Tuning a nanobody against a bacterial corrinoid adenosyltransferase

The target is a bacterial corrinoid adenosyltransferase, an enzyme that attaches an adenosyl group to vitamin B12 and its relatives. The site combines helices rich in charged residues with a neighboring, partly hydrophobic loop.

Target sequence: MSKSSVYTKTGDQDETSLVSGTRKKKSDVRIDLYGEVDELNSHLGVLRTLIPNEKTLIHNPESTLVHLQHKLFDLGSMLACESDKWESYKLPVITIHSVQLLEDEIDKMDEILPKLKNFILPGGSRAGAYSHVLRTVSRRCERKLVEFHELGHKIPENSLELLNRMSDYFFILSRYLNFAESESETIWEKGH

Starting nanobody: QVQLQESGGGLVQPGGSLRLSCAASGRTYSLYTMGWFRQAPGKGREFVASIRRSGSNTDYTDSVKGRFTISRDNAKNTMYLQMNNLKPEDTATYYCARAEEYYPLNSEDFVSHWGQGTQVTVSS

Here is the predicted structure of the unmutated complex.
């Protein structure tokens, strides 16, 4: 009988070696950060399954979400590799275009949304509520990327701006999806 | 640490004009909604104008529409309030403000950071 190629016993006996020559605390931080970006991208995949049918949306986020998944994969590929190899491996570059796309999308949705007069609780429709999950995971990824940079590692250009803008995008997207699905927003009652 | 510093206030006759500036420090000025509030003697702070981070989405309180124009220059980390056709009732201390994360500047309850204020006095 043949054994499945899905697993190998080599990994079971040895430490994971994304960067085989530098297995230390810094490599643990790099592996952790790569995993955070991968988790964020997986959450994006879940959100895409929750978005209402495109014909019921005036503003459909699908193409923007797919674009973000590509950019997060690009980011992960750079983080999995030491920065002195980014050019020689021809790893992708995150351009300011992705940040500008999110800014444009935020502005479009904000123009049609009622102005907030109170703090709101995260929630609503499944897609709206899950956008809030992505908001907080994006913030966690941003914090981890900042920590990685503060430890002296080079980070991809525009990557901090992208993650920060993603959290803003998911806040507005949650409001838009609730609005589009006729879900009311629950106002936070201080001390309730 | 974010610091907001207003300038450009002063004394002006009714019908005159002033331009206020707000210089912002800190890492991410271009990521936030900015705006202006004002406080007349003996009154609470009231919303005047706000501008989204892209510069395209602005809002104004009704009493200043058509007379005041808010703008921003993200390259210089500076926001402006052009005040035309000033009236005595525009006399107040004017404050630069930054919104809480994600929230618009439509109430002082959403302000995360305030400037020091600059006095505008409109009198003959």

Every structure and outcome here is a computer prediction, untested by experiment. Residues are numbered sequentially along each chain, without an antibody numbering scheme. Each mutant changes the binder and is compared with the baseline, the best design so far.

True or false: changing Phe110 to Val in CDR3 is predicted to favor binding. False; it disfavors it. Phe110 lies against the target's loop at Leu116, Lys117, Asn118 and Phe119. The mutant has no reliable placement, perhaps because valine is too short to cover that stretch.

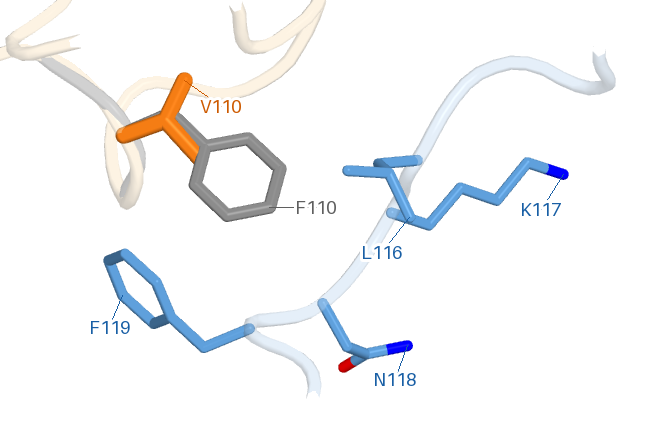
Phe110 to Val, overlaid on the earlier pose by target Leu116 to Phe119, with the old side chain gray, the new one orange and target residues blue. Throughout, dashed lines are the polar contacts of just the one model drawn; the discussion ignores those that don't recur across predictions.

How does Phe110 to Trp compare with the baseline in predicted affinity? It falls short. Tryptophan is still aromatic, yet the model cannot dock this mutant with confidence. With both a smaller and a larger residue losing, the target's loop seems to suit phenylalanine's size and shape.

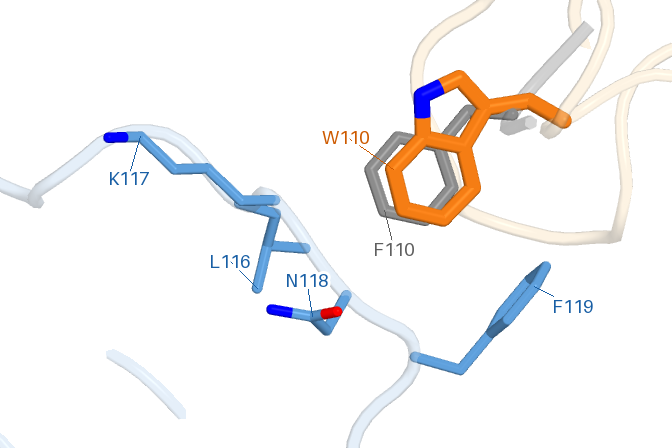
Phe110 to Trp beside target Leu116, Lys117, Asn118 and Phe119.

Is it correct that Tyr103 to Val, in CDR3, improves predicted binding? Incorrect; it underperforms. Tyr103 rests against the target's Leu116, Phe119, Ile120 and Phe171 and hydrogen-bonds to the Ile120 backbone. Valine has neither the reach nor a polar tip, which may explain why its pose is uncertain.

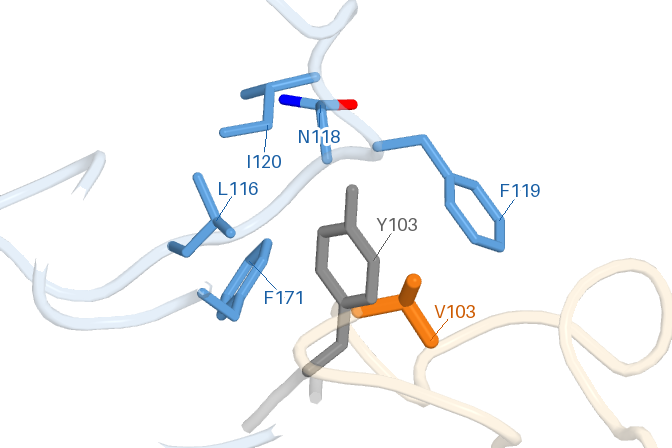
Tyr103 to Val among target Leu116, Phe119, Ile120 and Phe171.

Is Tyr103 to Ser predicted to be better, worse or a tie? Worse, with no dependable pose. Serine keeps a hydroxyl, but on a side chain probably too short to reach the target's Ile120 or fill the hydrophobic space around it.

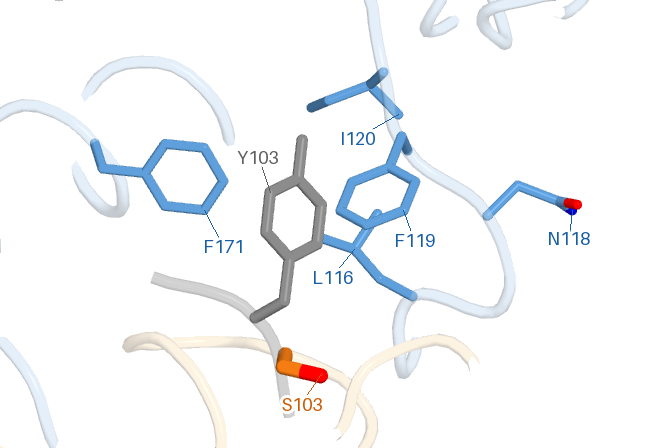
Tyr103 to Ser, overlaid on the earlier pose near target Phe119, Ile120 and Phe171.

Does pairing Leu31 to Phe in CDR1 with Arg53 to Tyr in CDR2 favor or disfavor predicted binding? It favors it greatly, and this mutant becomes the baseline. Phe31 touches the target's Asn164, as leucine did. Arg53 formed a salt bridge with target Asp168 but sat close to the like-charged Arg165, whereas Tyr53 lies against Glu103 and Arg165. Relief of that repulsion may help, though neither change is tested alone. The gain comes despite binder Arg52 losing its salt bridge to target Asp110, and binder Pro104 its contact with target Leu116.

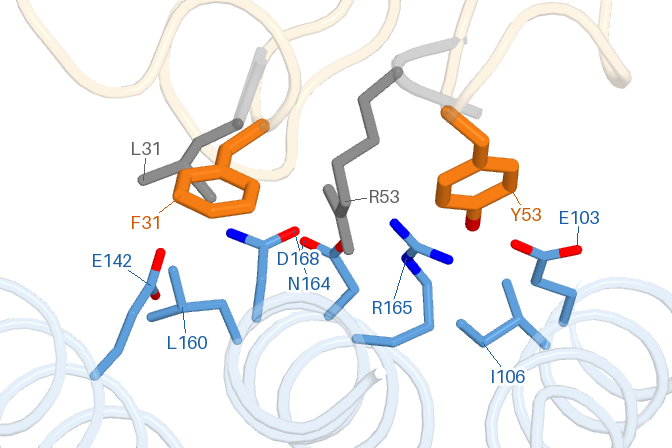
Leu31 to Phe and Arg53 to Tyr, with the old binder overlaid on the new pose near target Glu103, Asn164, Arg165 and Asp168.

True or false: Phe31 to Leu together with Tyr103 to Glu would favor modelled binding. False; it strongly disfavors it, leaving no trustworthy pose. The mutant gives up the ring beside target Asn164 and puts a charge where tyrosine met hydrophobic residues. The earlier losses at binder position 103 make glutamate a plausible culprit, but the effects cannot be separated.

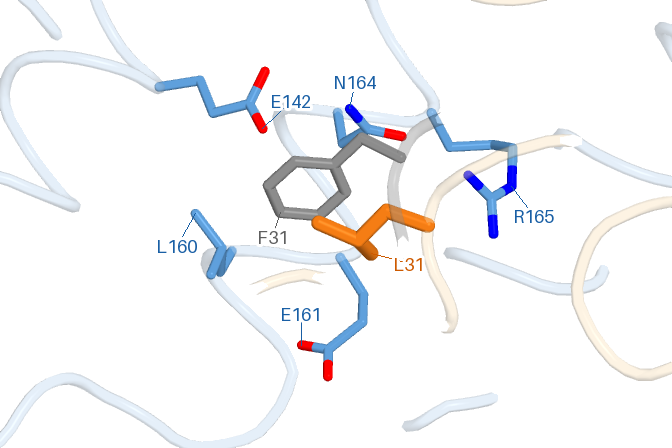
Phe31 to Leu near target Leu160, Glu161 and Asn164.

How does Tyr53 to Arg, combined with Glu101 to Leu in CDR3, compare in predicted affinity? It falls far short. Arg53 regains its salt bridge to target Asp168 and hydrogen-bonds to Asn164, but again sits near Arg165. Leu101 still touches target Arg139 but cannot form glutamate's salt bridge. Either the repulsion or the lost charge pair could be responsible.

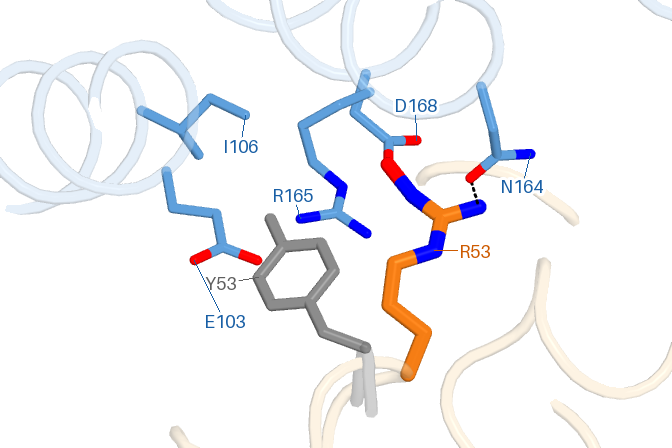
Tyr53 to Arg near target Glu103, Asn164, Arg165 and Asp168.

Is it correct that Arg27 to Pro, in CDR1, outperforms the baseline in the model? Incorrect; it underperforms. In this baseline Arg27 forms a salt bridge with target Glu150, while proline makes no lasting contact. Losing the bridge probably matters, and proline may also constrain the binder's loop.

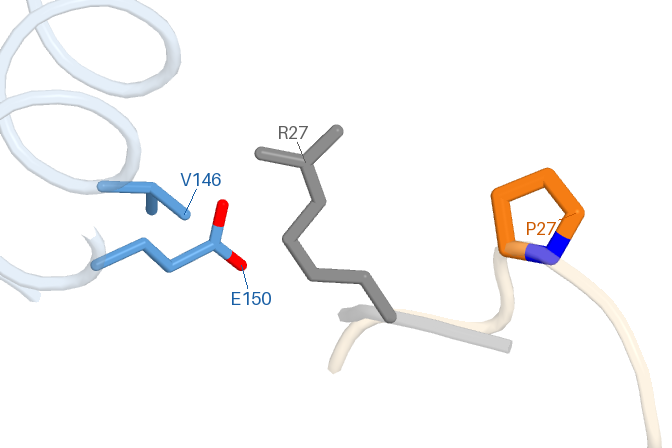
Arg27 to Pro near target Val146 and Glu150.

Better, worse or a tie: what is predicted for Tyr103 to Gly? Much worse. Glycine only grazes target Phe119, and the binder shifts. Its Phe31, Glu101 and Tyr102 lose contacts with target Asn164, Arg139 and Ser167, respectively. Binder Asn57 and Asp59 find partners in target Asp110 and Lys115, but binder Arg52 nears the like-charged Arg175. Tyr103 appears to anchor the whole pose.

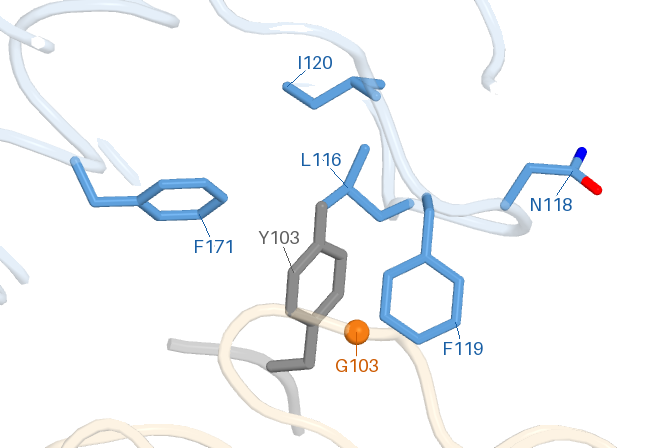
Tyr103 to Gly among target Leu116, Phe119, Ile120 and Phe171.

Does Tyr102 to Asn, in CDR3, favor or disfavor predicted binding? It favors it and is carried forward. Tyrosine pressed against target Arg135, Ser167, Asp168 and Phe171. Asparagine still touches Arg135 and Phe171 and now hydrogen-bonds to Ser167 and Asp168, suggesting that a compact amide suits this polar spot. Elsewhere, binder Arg52 gains a salt bridge to target Asp107 and binder Asn106 bonds to the target's Leu116 backbone, although binder Glu101 nears the like-charged target Glu142.

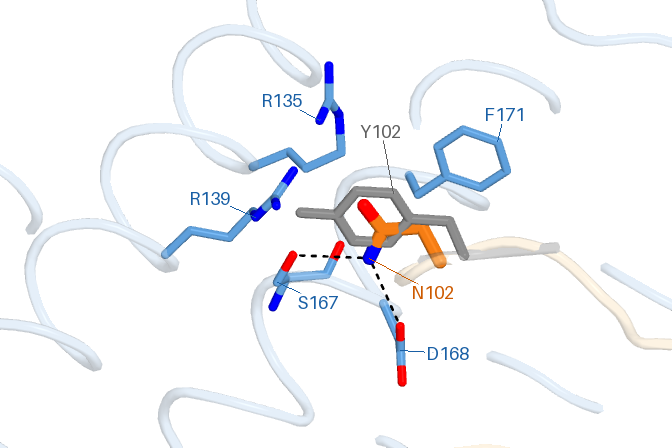
Tyr102 to Asn among target Arg135, Ser167, Asp168 and Phe171.

True or false: Arg52 to Leu, in CDR2, is expected to favor binding. False; it strongly disfavors it. Leucine cannot keep the salt bridge to target Asp107, and no convincing pose emerges. This acidic part of the helix seems to need a positive partner.

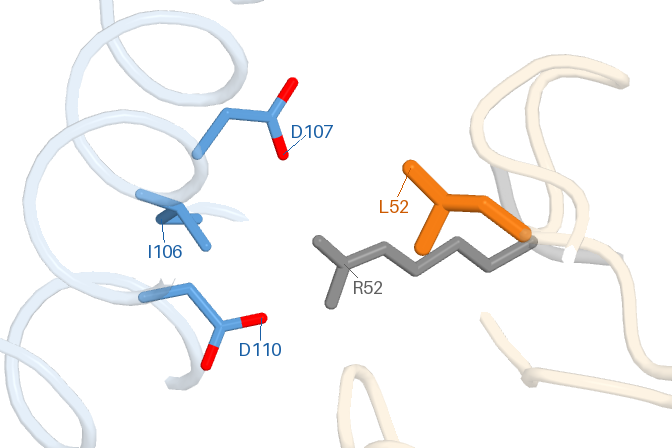
Arg52 to Leu, overlaid on the earlier pose near target Ile106, Asp107 and Asp110.

How does Tyr103 to Phe compare with the baseline in modelled affinity? It falls far short, and its placement is uncertain. Only the hydroxyl is removed, which points to the hydrogen bond with the target's Ile120 backbone. Given the serine result, the position appears to need ring and hydroxyl together.

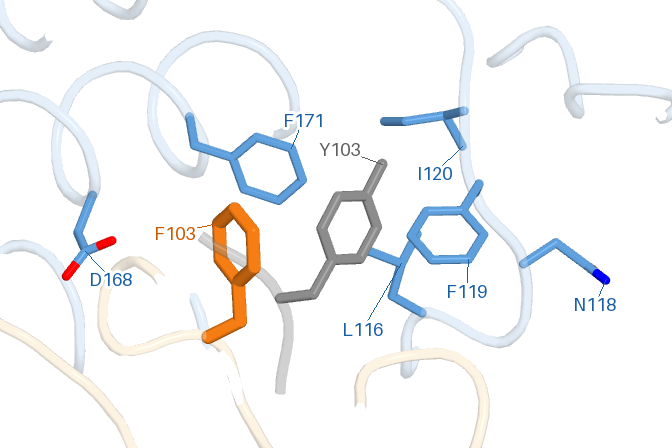
Tyr103 to Phe, overlaid on the earlier pose near target Leu116, Phe119, Ile120 and Phe171.

Is it correct that Phe31 to Trp with Asn102 to Gln improves predicted binding? Incorrect; it underperforms. Trp31 keeps target Asn164 but trades Leu160 and Glu161 for Arg139 and a hydrogen bond to Glu142. Gln102 bonds to target Ser167 but only touches Asp168, and binder Arg52 loses its bridge to target Asp107. The larger residues may nudge the binder out of position, though neither can be singled out.

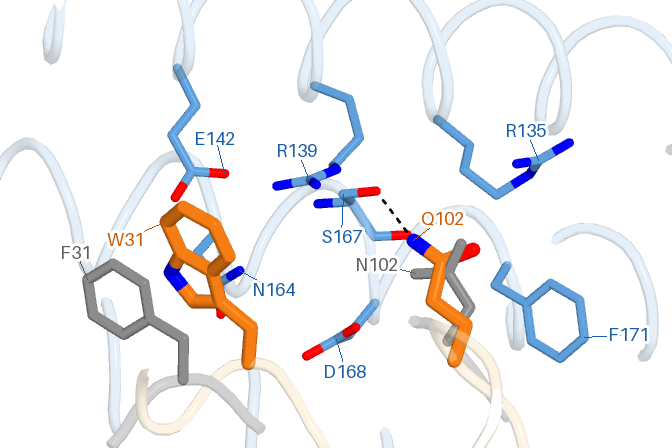
Phe31 to Trp and Asn102 to Gln near target Glu142, Asn164, Ser167 and Asp168.

Does the model rate Asn102 to Arg as better, worse or a tie? Far worse, with no settled pose. Asparagine's bonds to target Ser167 and Asp168 probably depend on a close fit, and arginine would bring a long, positive side chain up against target Arg135.

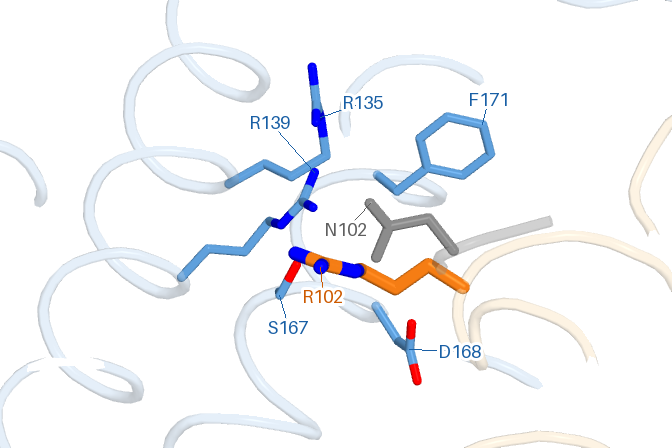
Asn102 to Arg, overlaid on the earlier pose near target Arg135, Ser167 and Asp168.

Does Glu101 to Asp favor or disfavor predicted binding? Neither, it seems, so Glu101 stays. Both acids form a salt bridge with target Arg139, and the shorter one merely exchanges a like-charged neighbor, target Glu142, for another, Asp168. Side-chain length appears to matter little between these two.

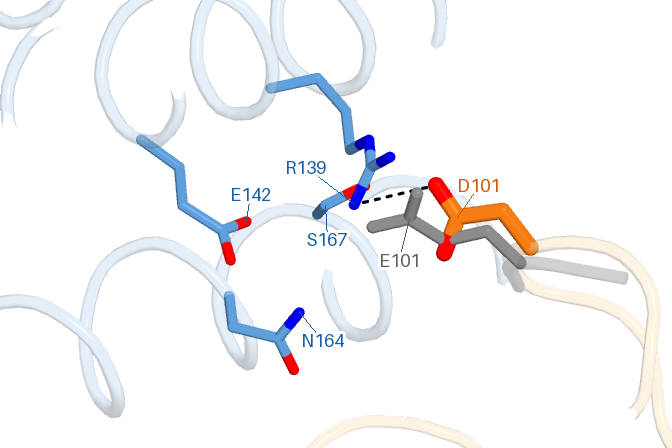
Glu101 to Asp near target Arg139 and Glu142.

True or false: Asn57 to Arg, in CDR2, is predicted to favor binding. True, and it joins the baseline. Asparagine hydrogen-bonded to target Asp107, whereas arginine lies against it and forms salt bridges with both Asp104 and Asp107. Matching this acidic patch apparently outweighs the loss of binder Asn106's bond to the target's Leu116 backbone.

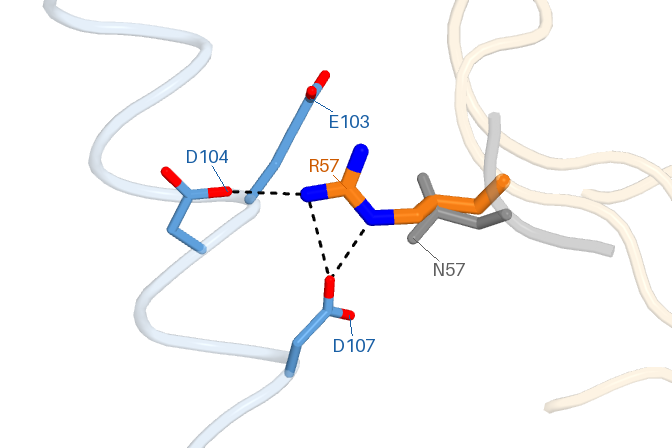
Asn57 to Arg near target Glu103, Asp104 and Asp107.

How does Tyr53 to Met with Ser56 to Asn, both in CDR2, compare in predicted affinity? It falls well short. Tyr53 lay against target Glu103 and Arg165, and Ser56 hydrogen-bonded to Glu103, but neither replacement holds a steady contact. Binder Arg57 also loses target Asp104 and binder Phe31 loses target Glu161, while binder Tyr29 picks up target Arg143. The pair seems to loosen CDR2's hold, with each change's share unknown.

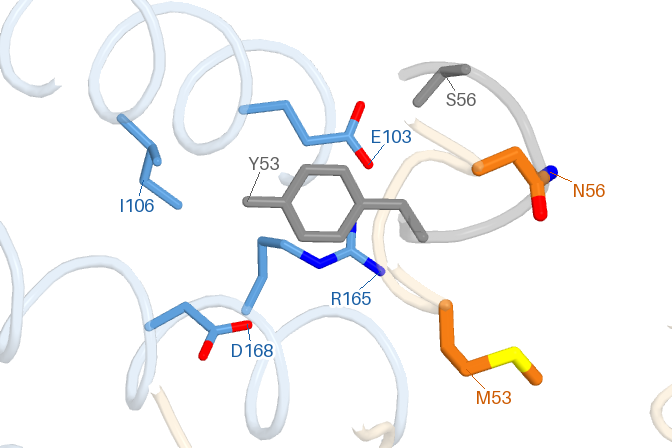
Tyr53 to Met and Ser56 to Asn near target Glu103 and Arg165.

The best design overall carries Leu31 to Phe, Arg53 to Tyr, Asn57 to Arg and Tyr102 to Asn. It is predicted to bind far better than the start, with a confidently modelled interface.

Final nanobody: QVQLQESGGGLVQPGGSLRLSCAASGRTYSFYTMGWFRQAPGKGREFVASIRYSGSRTDYTDSVKGRFTISRDNAKNTMYLQMNNLKPEDTATYYCARAEENYPLNSEDFVSHWGQGTQVTVSS

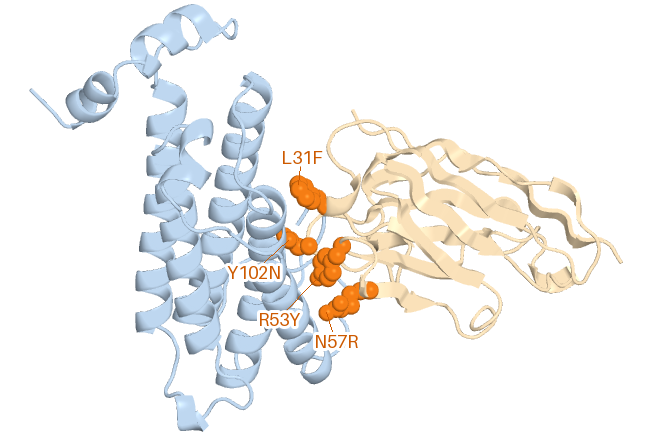
The final complex, with the target pale blue, the binder pale orange and side chains that differ from the start as orange spheres.

What does this target want from a binder? Along its loop, the predictions favor binder Phe110 for packing and Tyr103 for both packing and a backbone hydrogen bond. On the helices, they favor arginines at binder positions 52 and 57 facing target Asp107 and Asp104, either acid at 101 facing target Arg139, and a compact asparagine at 102 bonding to target Ser167 and Asp168. Binder Phe31 and Tyr53 are favored as a pair, and the best design keeps Ser56 bonded to target Glu103.

The predictions argue against resizing binder Phe110, replacing Tyr103 even with phenylalanine, swapping Arg52 for leucine or Arg27 for proline, and placing arginine at 102. Arginine at 53, close to the target's Arg165, also looks best avoided, though that evidence comes only from paired changes.